Scientist: The target is the spliceosomal protein DIB1, from Dikarya: MSYFLPHLPSGWHVDEAIKSEEDRVVVLRFGHDWDSQCMMMDETLYSVAEKVQNFAVIYLVDITEVPDFNKMYELYDPCTVMFFYRNKHIMIDLGTGNNNKI

The starting design is an 83-residue minibinder: QKKEKRKKKEKIYEKAIYILIELILLKGILRVVKKIMELFPGSDDDDDEEFIRKAKKNRKKFIKEYAELKEEFKKLLKKLKKQ

Predicted starting complex, target first:
């Protein structure tokens, strides 16, 4: 399902996507379309995209093509999902101990 | 027969993993919406107040969907435990 979700091809595009949404949460999946964990995540993201479209947009980011955020957000897992609202990274408490990402 | 039974169990397990991922995502989104509503509880801007109203309506809808998906997950777990 990665094919059907929009990709952000550069750090500039990621910054613009985060800045441009005044009313919606920006959901970014960092990883690779070919990774098995990302494939499972992307299928799920696609299935919820319509459900959340009124208050969220979902983008995919390849961490090799767009390495700009790797150190900043510690993107060393194969698949990471992060949330931004009005140019602010939103930390989420899911009871996993990792409040800044999924 | 034993091989076929194991394949069915693996398929149920796979479906349960996908549902768990969806539950985690929906829970995360609901918490983000809740945090946003806490940051903008009263608004002197009409655009912010409309956003909050939409967020409350959408949040109520997603809580219902989350509860339904959680029940589906429970059913799959019962199937796995039975096997």
């Amino acid at each position: 399902m990665s094919y059907f979700l929009p990709h952000l091809p550069s750090g500039w595009h990621v910054d613009e996507a985060i800045k441009s949404e005044e009313d919606r949460v920006v959901v970014l999946r960092f990883g690779h379309d070919w990774d098995s964990q990302c494939m499972m995540m992307d299928e799920t993201l696609y299935s919820v995209a319509e459900k959340v479209q009124n208050f969220a947009v979902i983008y995919l980011v390849d961490i090799t093509e767009v390495p700009d955020f790797n150190k900043m957000y510690e993107l060393y897992d194969p698949c990471t999902v992060m949330f931004f609202y009005r140019n602010k990274h939103i930390m989420i408490d899911l009871g996993t101990g990792n409040n800044n990402k999924i | 027969q034993k091989k076929e039974k194991r394949k069915k169990k693996e398929k149920i397990y796979e479906k349960a993993i996908y549902i768990l991922i969806e539950l985690i995502l929906l829970k995360g989104i609901l918490r983000v919406v809740k945090k946003i509503m806490e940051l903008f509880p009263g608004s002197d801007d009409d655009d912010d107040e409309e956003f909050i109203r939409k967020a409350k309506k959408n949040r109520k809808k997603f809580i219902k969907e989350y509860a339904e998906l959680k029940e589906e997950f429970k059913k799959l777990l019962k199937k796995l435990k039975k096997q």

How does it sit on the target?

Colleague: It has no reliable placement to begin with. All the structures here are models, so every effect on binding is a prediction rather than a measurement.

Scientist: The first mutant combines Y18V and V33A. How does it fare?

Colleague: The pair is expected to hurt. Both swaps shrink side chains in the binder's first helix, but neither design docks convincingly, so contacts can't say why. The starting design remains the baseline, the version each mutant is compared with.

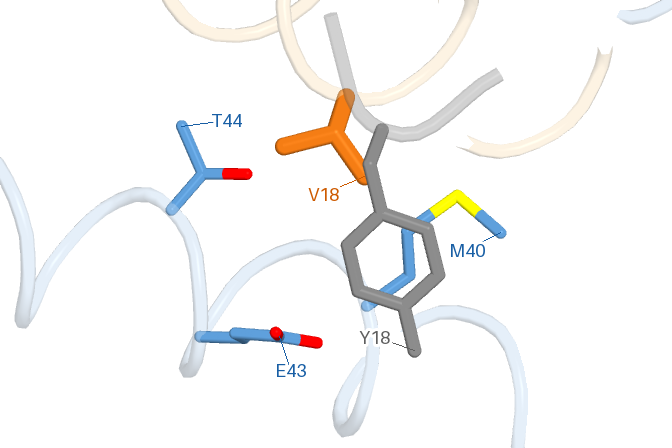
Y18V near the target's Met40, Glu43 and Thr44, with the old side chain gray, the new one orange and target residues blue. Only one of the repeated predictions is pictured each time, with dashes for its possible hydrogen bonds; the description keeps to bonds found in a majority of the models.

Scientist: What about E14W with G28A?

Colleague: That is predicted to be helpful, and both swaps enter the baseline. The binder now has a defined pose, its first helix setting Trp14 against the target's Met40 and Ala28 against the target's Phe83, Leu94 and Ile102. Both add nonpolar surface facing nonpolar partners, and alanine also suits a helix better than glycine does. Either could be responsible.

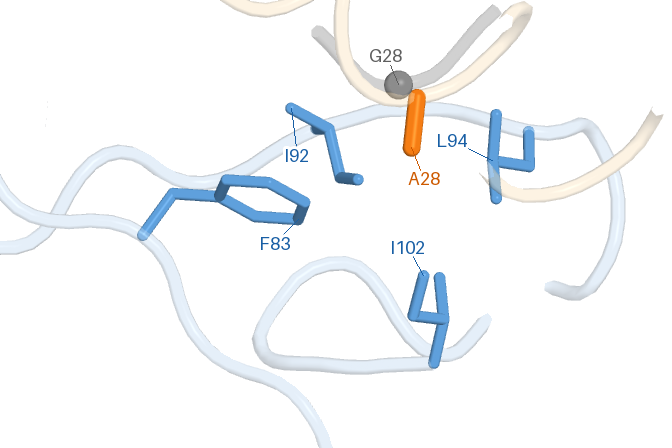
G28A with the target's Phe83, Ile92, Leu94 and Ile102.

Scientist: And I21Q, in the same helix?

Colleague: It is predicted to be harmless, with no real gain, so the baseline stands. The binder's Ile21 rests on the target's Met40, Met41 and Thr44. Glutamine lets go of the threonine, and the binder's Leu25 loses the target's Met41. Still, glutamine reaches both methionines, which may be enough.

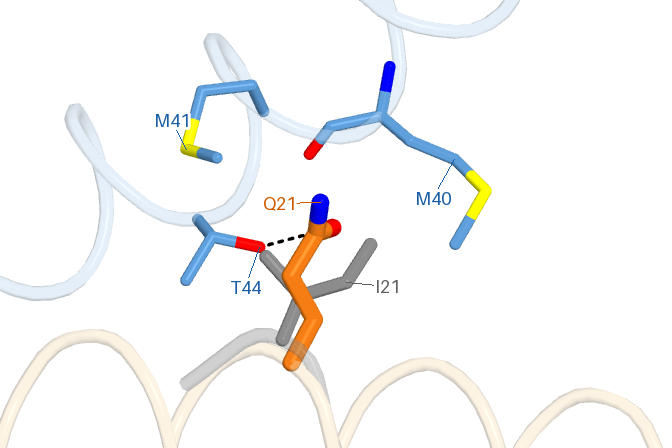
I21Q with the target's Met40, Met41 and Thr44.

Scientist: What happens with L25R and K61N?

Colleague: They are computed to be strongly unfavorable, and neither is kept. The binder's Leu25 lies against the target's Met41, Thr44 and Leu45, while Lys61, in its second helix, just grazes the target's Lys51. The mutant has no dependable pose. Forcing a charge into that largely nonpolar patch is the likelier problem, though the swaps aren't separated.

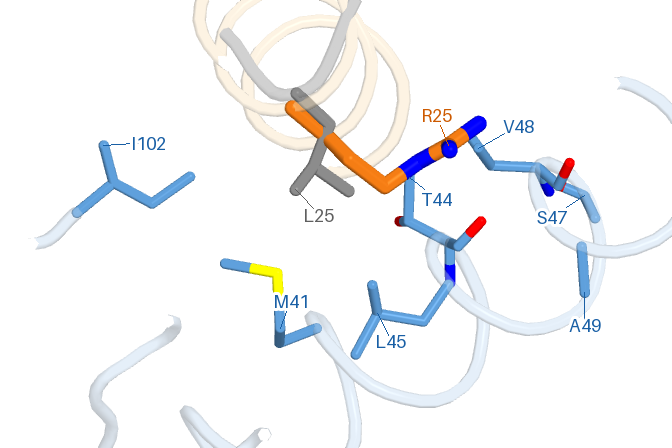
L25R laid onto the baseline's pose, with target residues including Met41, Thr44, Leu45 and Val48.

Scientist: How about F62N?

Colleague: This swap is expected to hurt, so phenylalanine stays. From the second helix, the binder's Phe62 presses against the target's Lys51, Val52 and Phe55. Asparagine, smaller and polar, only skims them. New contacts elsewhere, including the binder's Ile29 on the target's Val52, apparently don't replace the ring.

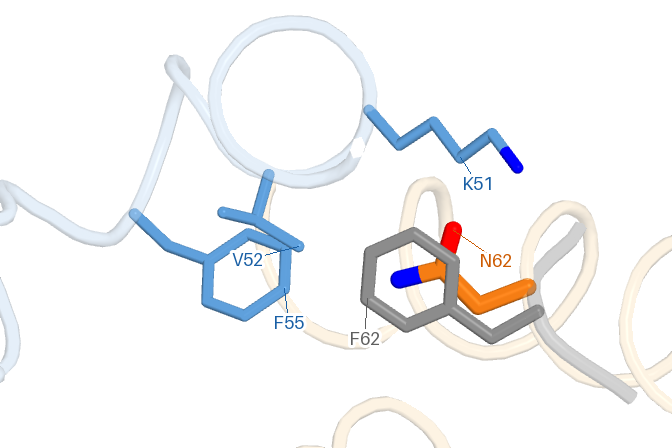
F62N with the target's Lys51, Val52 and Phe55.

Scientist: What do R31L and F51Q do together?

Colleague: They are computed to be favorable and join the baseline. In the first helix, the binder's Arg31 touches the target's Ile92 and hydrogen-bonds to the backbone of Asp93. Leucine gives up that bond but lies along Ile92, Asp93 and Leu94. In the second helix, the binder's Phe51 leans on the target's Asp23, Phe55 and Tyr85, whereas glutamine hydrogen-bonds to Asp23 and Tyr85. The binder's Val32 and Ile36 also pick up the target's Phe55. Each swap seems to match its surroundings better, but the credit can't be divided.

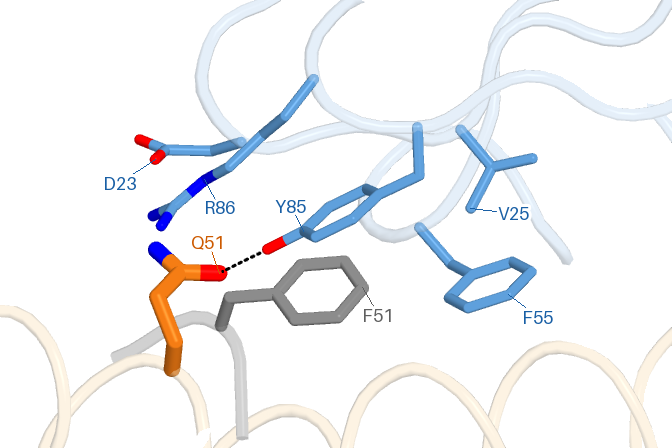
F51Q with the target's Asp23, Val25, Phe55, Tyr85 and Arg86.

Scientist: And K35I with E65Y?

Colleague: That mutant is predicted to be very harmful and is dropped. The binder's Lys35 lies on the target's Ile90 and hydrogen-bonds to the backbone of Met91. Isoleucine's side chain can't make that bond and hardly reaches either. Tyr65, in the second helix, meets the target's Lys51 more fully than glutamate does, but the binder's Ala28 and Leu31 lose contacts. A loosened hold on the target loop around Ile92 may explain it.

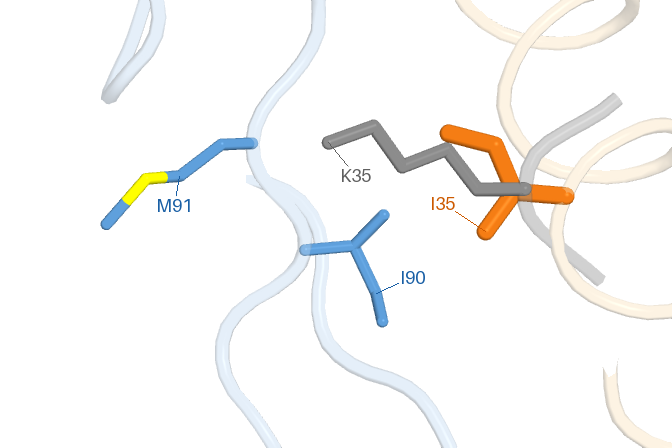
K35I with the target's Ile90 and Met91.

Scientist: What of L25I plus L77I?

Colleague: The combination is expected to help, and it becomes the baseline. In the current pose, the binder's Leu25 touches only the target's Leu45, while isoleucine, branching nearer the backbone, also reaches Met41 and Thr44. Position 77, in the binder's second helix, makes no lasting target contact either way. That points to a better fit at 25, without proving it.

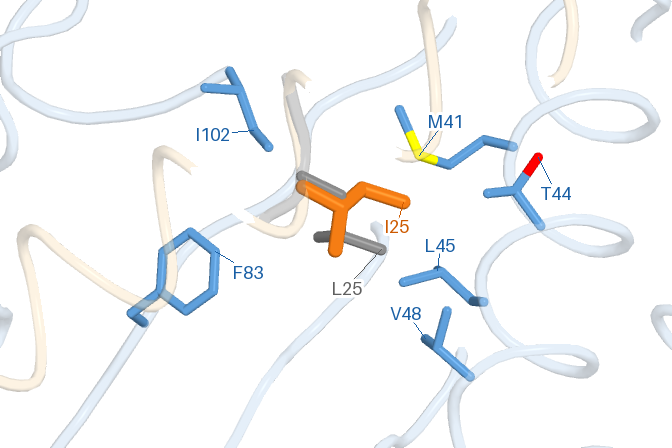
L25I with the target's Met41, Thr44, Leu45, Val48, Phe83 and Ile102.

Scientist: How does L31N with E65D turn out?

Colleague: It is computed to be highly unfavorable, so the baseline holds. The binder's Leu31 covers the target's Ile92, Asp93 and Leu94, and its Glu65 merely brushes the target's Lys51. After the swaps, the pose becomes uncertain. Losing leucine's nonpolar cover is a plausible cause, though asparagine and aspartate are both poor helix formers too.

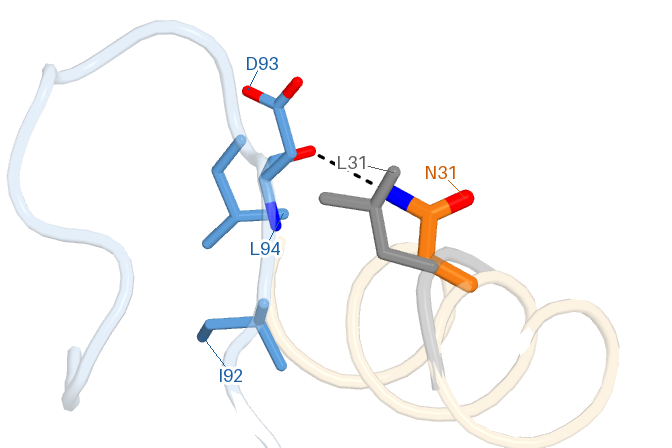
L31N with the target's Ile92, Asp93 and Leu94.

Scientist: And L31K with K61P?

Colleague: These are expected to hurt badly, and both are discarded. The binder's Lys31 hydrogen-bonds to the backbone of the target's Asp93, as arginine does, but gives up leucine's packing. Proline removes the bond that the binder's Lys61 now makes to the backbone of the target's Lys51, and may distort the second helix. Contacts with the target's Phe55 and Tyr85 also disappear, and a new salt bridge from the binder's Glu65 to the target's Lys51 doesn't rescue the mutant.

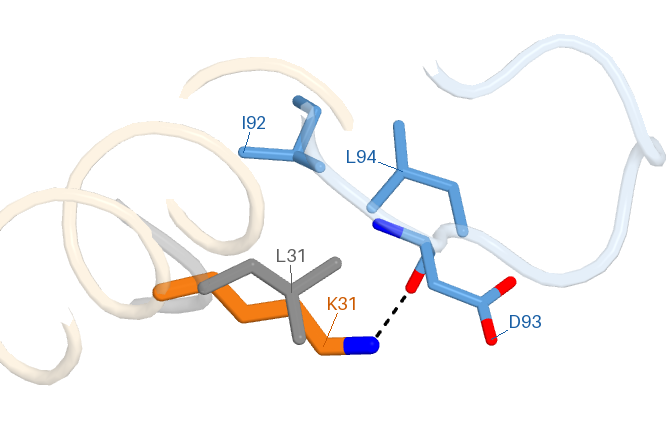
L31K with the target's Ile92, Asp93 and Leu94.

Scientist: What about F62L alone?

Colleague: It is predicted to be very harmful, and the binder keeps Phe62. Leucine still meets the target's Val52 and Phe55 and even adds Lys51, but the binder's Leu31, Val32 and Lys35 each lose a contact. Since asparagine also does poorly here, I infer that the aromatic ring's size and shape help seat the whole binder.

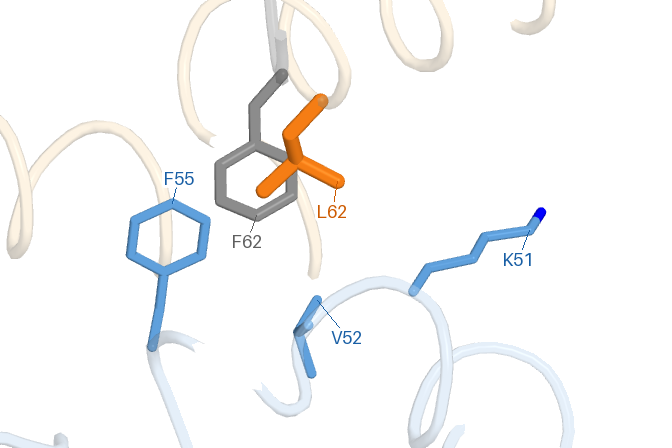
F62L with the target's Lys51, Val52 and Phe55.

Scientist: And its neighbor, with I63K?

Colleague: That one is computed to be favorable and is carried forward. Neither residue at this second-helix position touches the target consistently, so the contacts leave the gain unexplained. Lysine may simply suit the binder's surface better.

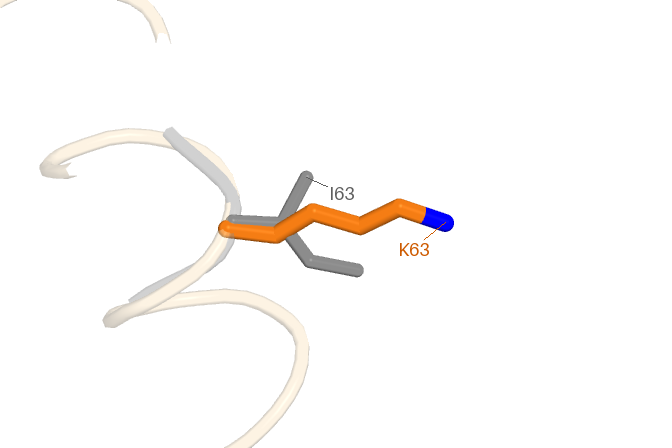
I63K, with no target residue close enough to be drawn.

Scientist: What does I17T do?

Colleague: It is predicted to be harmful, so isoleucine remains. The binder's Ile17, in the first helix, only brushes the target's Met40. Threonine loses that, and the binder's Val32 slips off the target's Phe55. The light contact may matter, or threonine may weaken the helix.

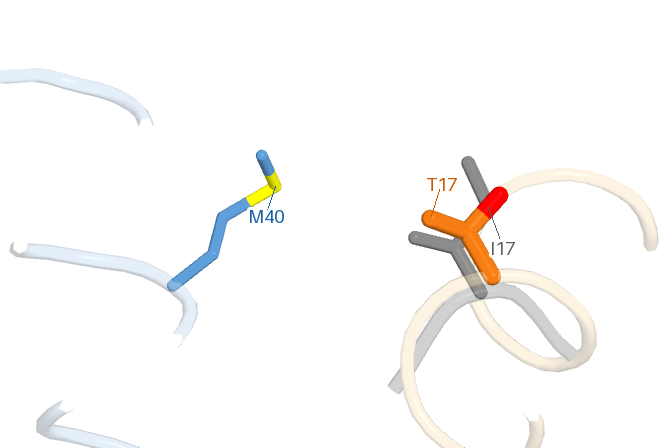
I17T with the target's Met40.

Scientist: How about I29M?

Colleague: Methionine is expected to help, and it goes into the baseline. The binder's Ile29 touches the target's Phe55, and the longer, flexible chain reaches Val52 as well. The binder's Ile24 gains the target's Ile102, although its Ile36 leaves Phe55. Fuller coverage of this nonpolar patch probably accounts for the gain.

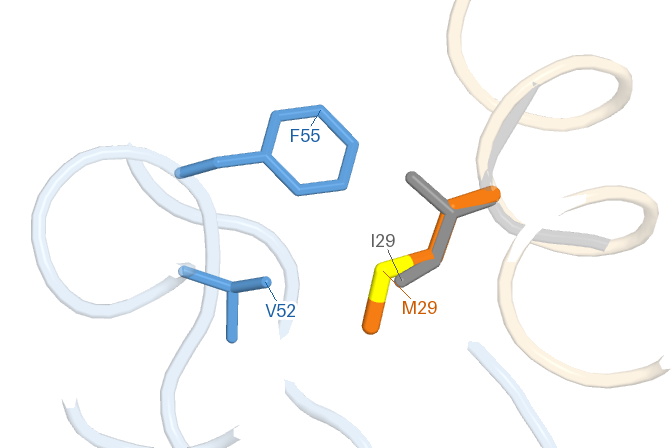
I29M with the target's Val52 and Phe55.

Scientist: And reversing a charge with E65R?

Colleague: It is computed to be about neutral and isn't adopted. The binder's Glu65 has only a glancing contact with the target's Lys51. Arginine puts a like charge near that lysine, and the salt bridge from the binder's Glu22 to it disappears. Those charge pairings seem to count for little.

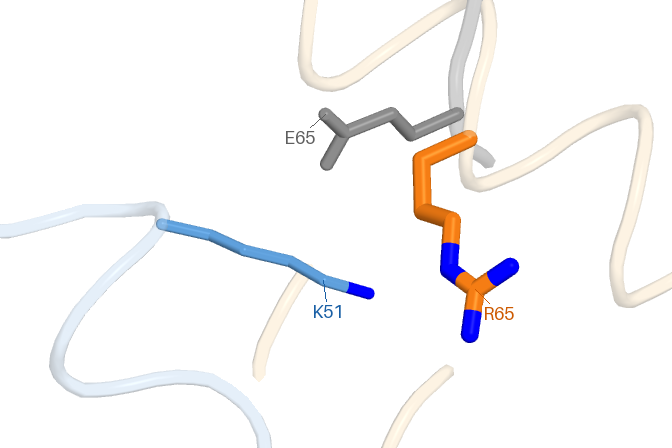
E65R with the target's Lys51.

Scientist: What about Y18V, this time by itself?

Colleague: It is expected to hurt severely, so tyrosine stays. The binder's Tyr18 lies on the target's Met40 and Glu43 and hydrogen-bonds to that glutamate. Valine does neither and scarcely reaches Thr44, while contacts shift farther along the helix. Tyrosine's ring and hydroxyl appear to anchor this end of the interface.

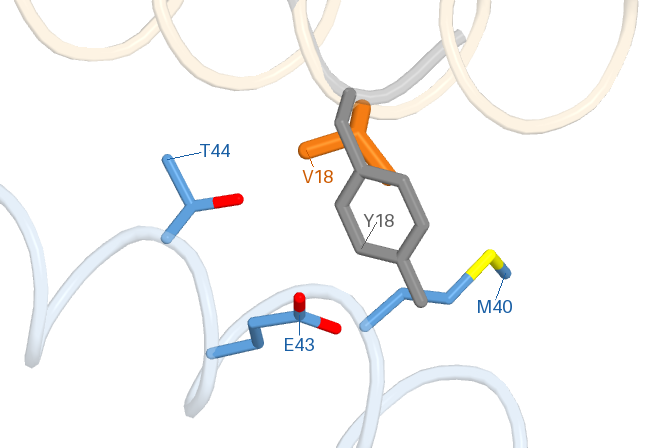
Y18V with the target's Met40, Glu43 and Thr44.

Scientist: How do I21N and V32M fare?

Colleague: The pair is predicted to be harmful and is left out. At binder position 21, asparagine keeps only the target's Thr44, missing the methionines that both isoleucine and glutamine reach. The binder's Ile25 also loses the target's Met41 and Thr44. In the first helix, Met32 keeps valine's contacts with the target's Val25, Phe55, Phe83 and Ile90, and adds Ile92. The losses around 21 look the likelier cause.

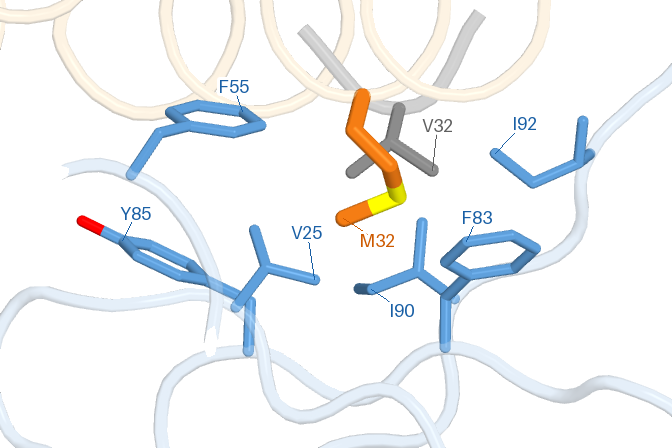
V32M with the target's Val25, Phe55, Phe83, Tyr85, Ile90 and Ile92.

Scientist: And V32M with A55I?

Colleague: Together they are predicted to be harmless but no better, so the baseline is unchanged. The binder's Met32 again adds the target's Ile92, but its Ile24 and Met29 lose the target's Ile102 and Val52, respectively. Binder position 55, in the second helix, stays clear of the target. Methionine seems tolerated at 32, which casts more suspicion on I21N.

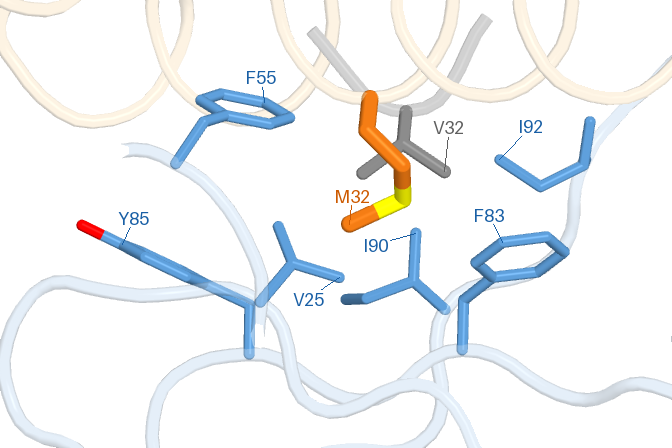
V32M with the target's Val25, Phe55, Phe83, Tyr85, Ile90 and Ile92.

Scientist: Which design comes out best overall?

Colleague: The one carrying E14W, L25I, G28A, I29M, R31L, F51Q, I63K and L77I. It has a confidently modeled interface and is predicted to bind far better than the start.

Its sequence is: QKKEKRKKKEKIYWKAIYILIELIILKAMLLVVKKIMELFPGSDDDDDEEQIRKAKKNRKKFKKEYAELKEEFKKLIKKLKKQ

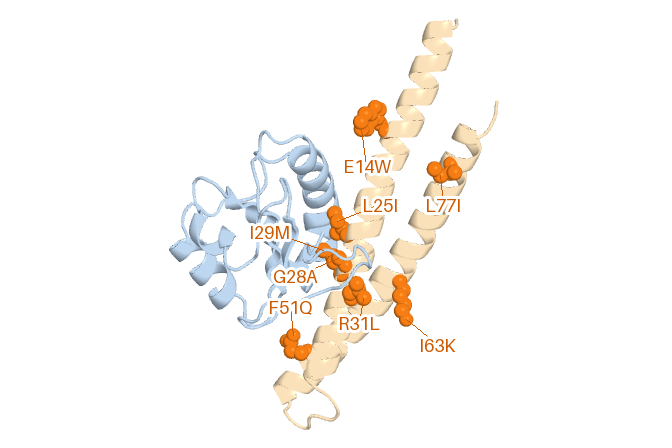
The whole final complex, with the target pale blue, the binder pale orange and side chains that differ from the start as orange spheres.

Scientist: So what does this target want from a binder?

Colleague: The predictions favor a nonpolar helical face. On the binder, that means Ile25 against the target's Met41, Thr44 and Leu45, a small Ala28 against Phe83 and Ile102, Met29 over Val52 and Phe55, and Leu31 along Ile92 and Leu94. Binder position 32 takes valine or methionine, and 21 needs enough reach for the target's Met40 and Met41. Aromatic rings are favored at the binder's Tyr18 and Phe62.

Polar groups suit the rim, where the binder's Gln51 bonds to the target's Asp23 and Tyr85, and its Asp47 and Asp48 pair with the target's Arg86. The models argue against shrinking either aromatic or putting threonine at binder position 17. With less certainty, because those swaps come in pairs, they also disfavor charged or polar residues at binder positions 25 and 31, isoleucine at 35 and proline at 61.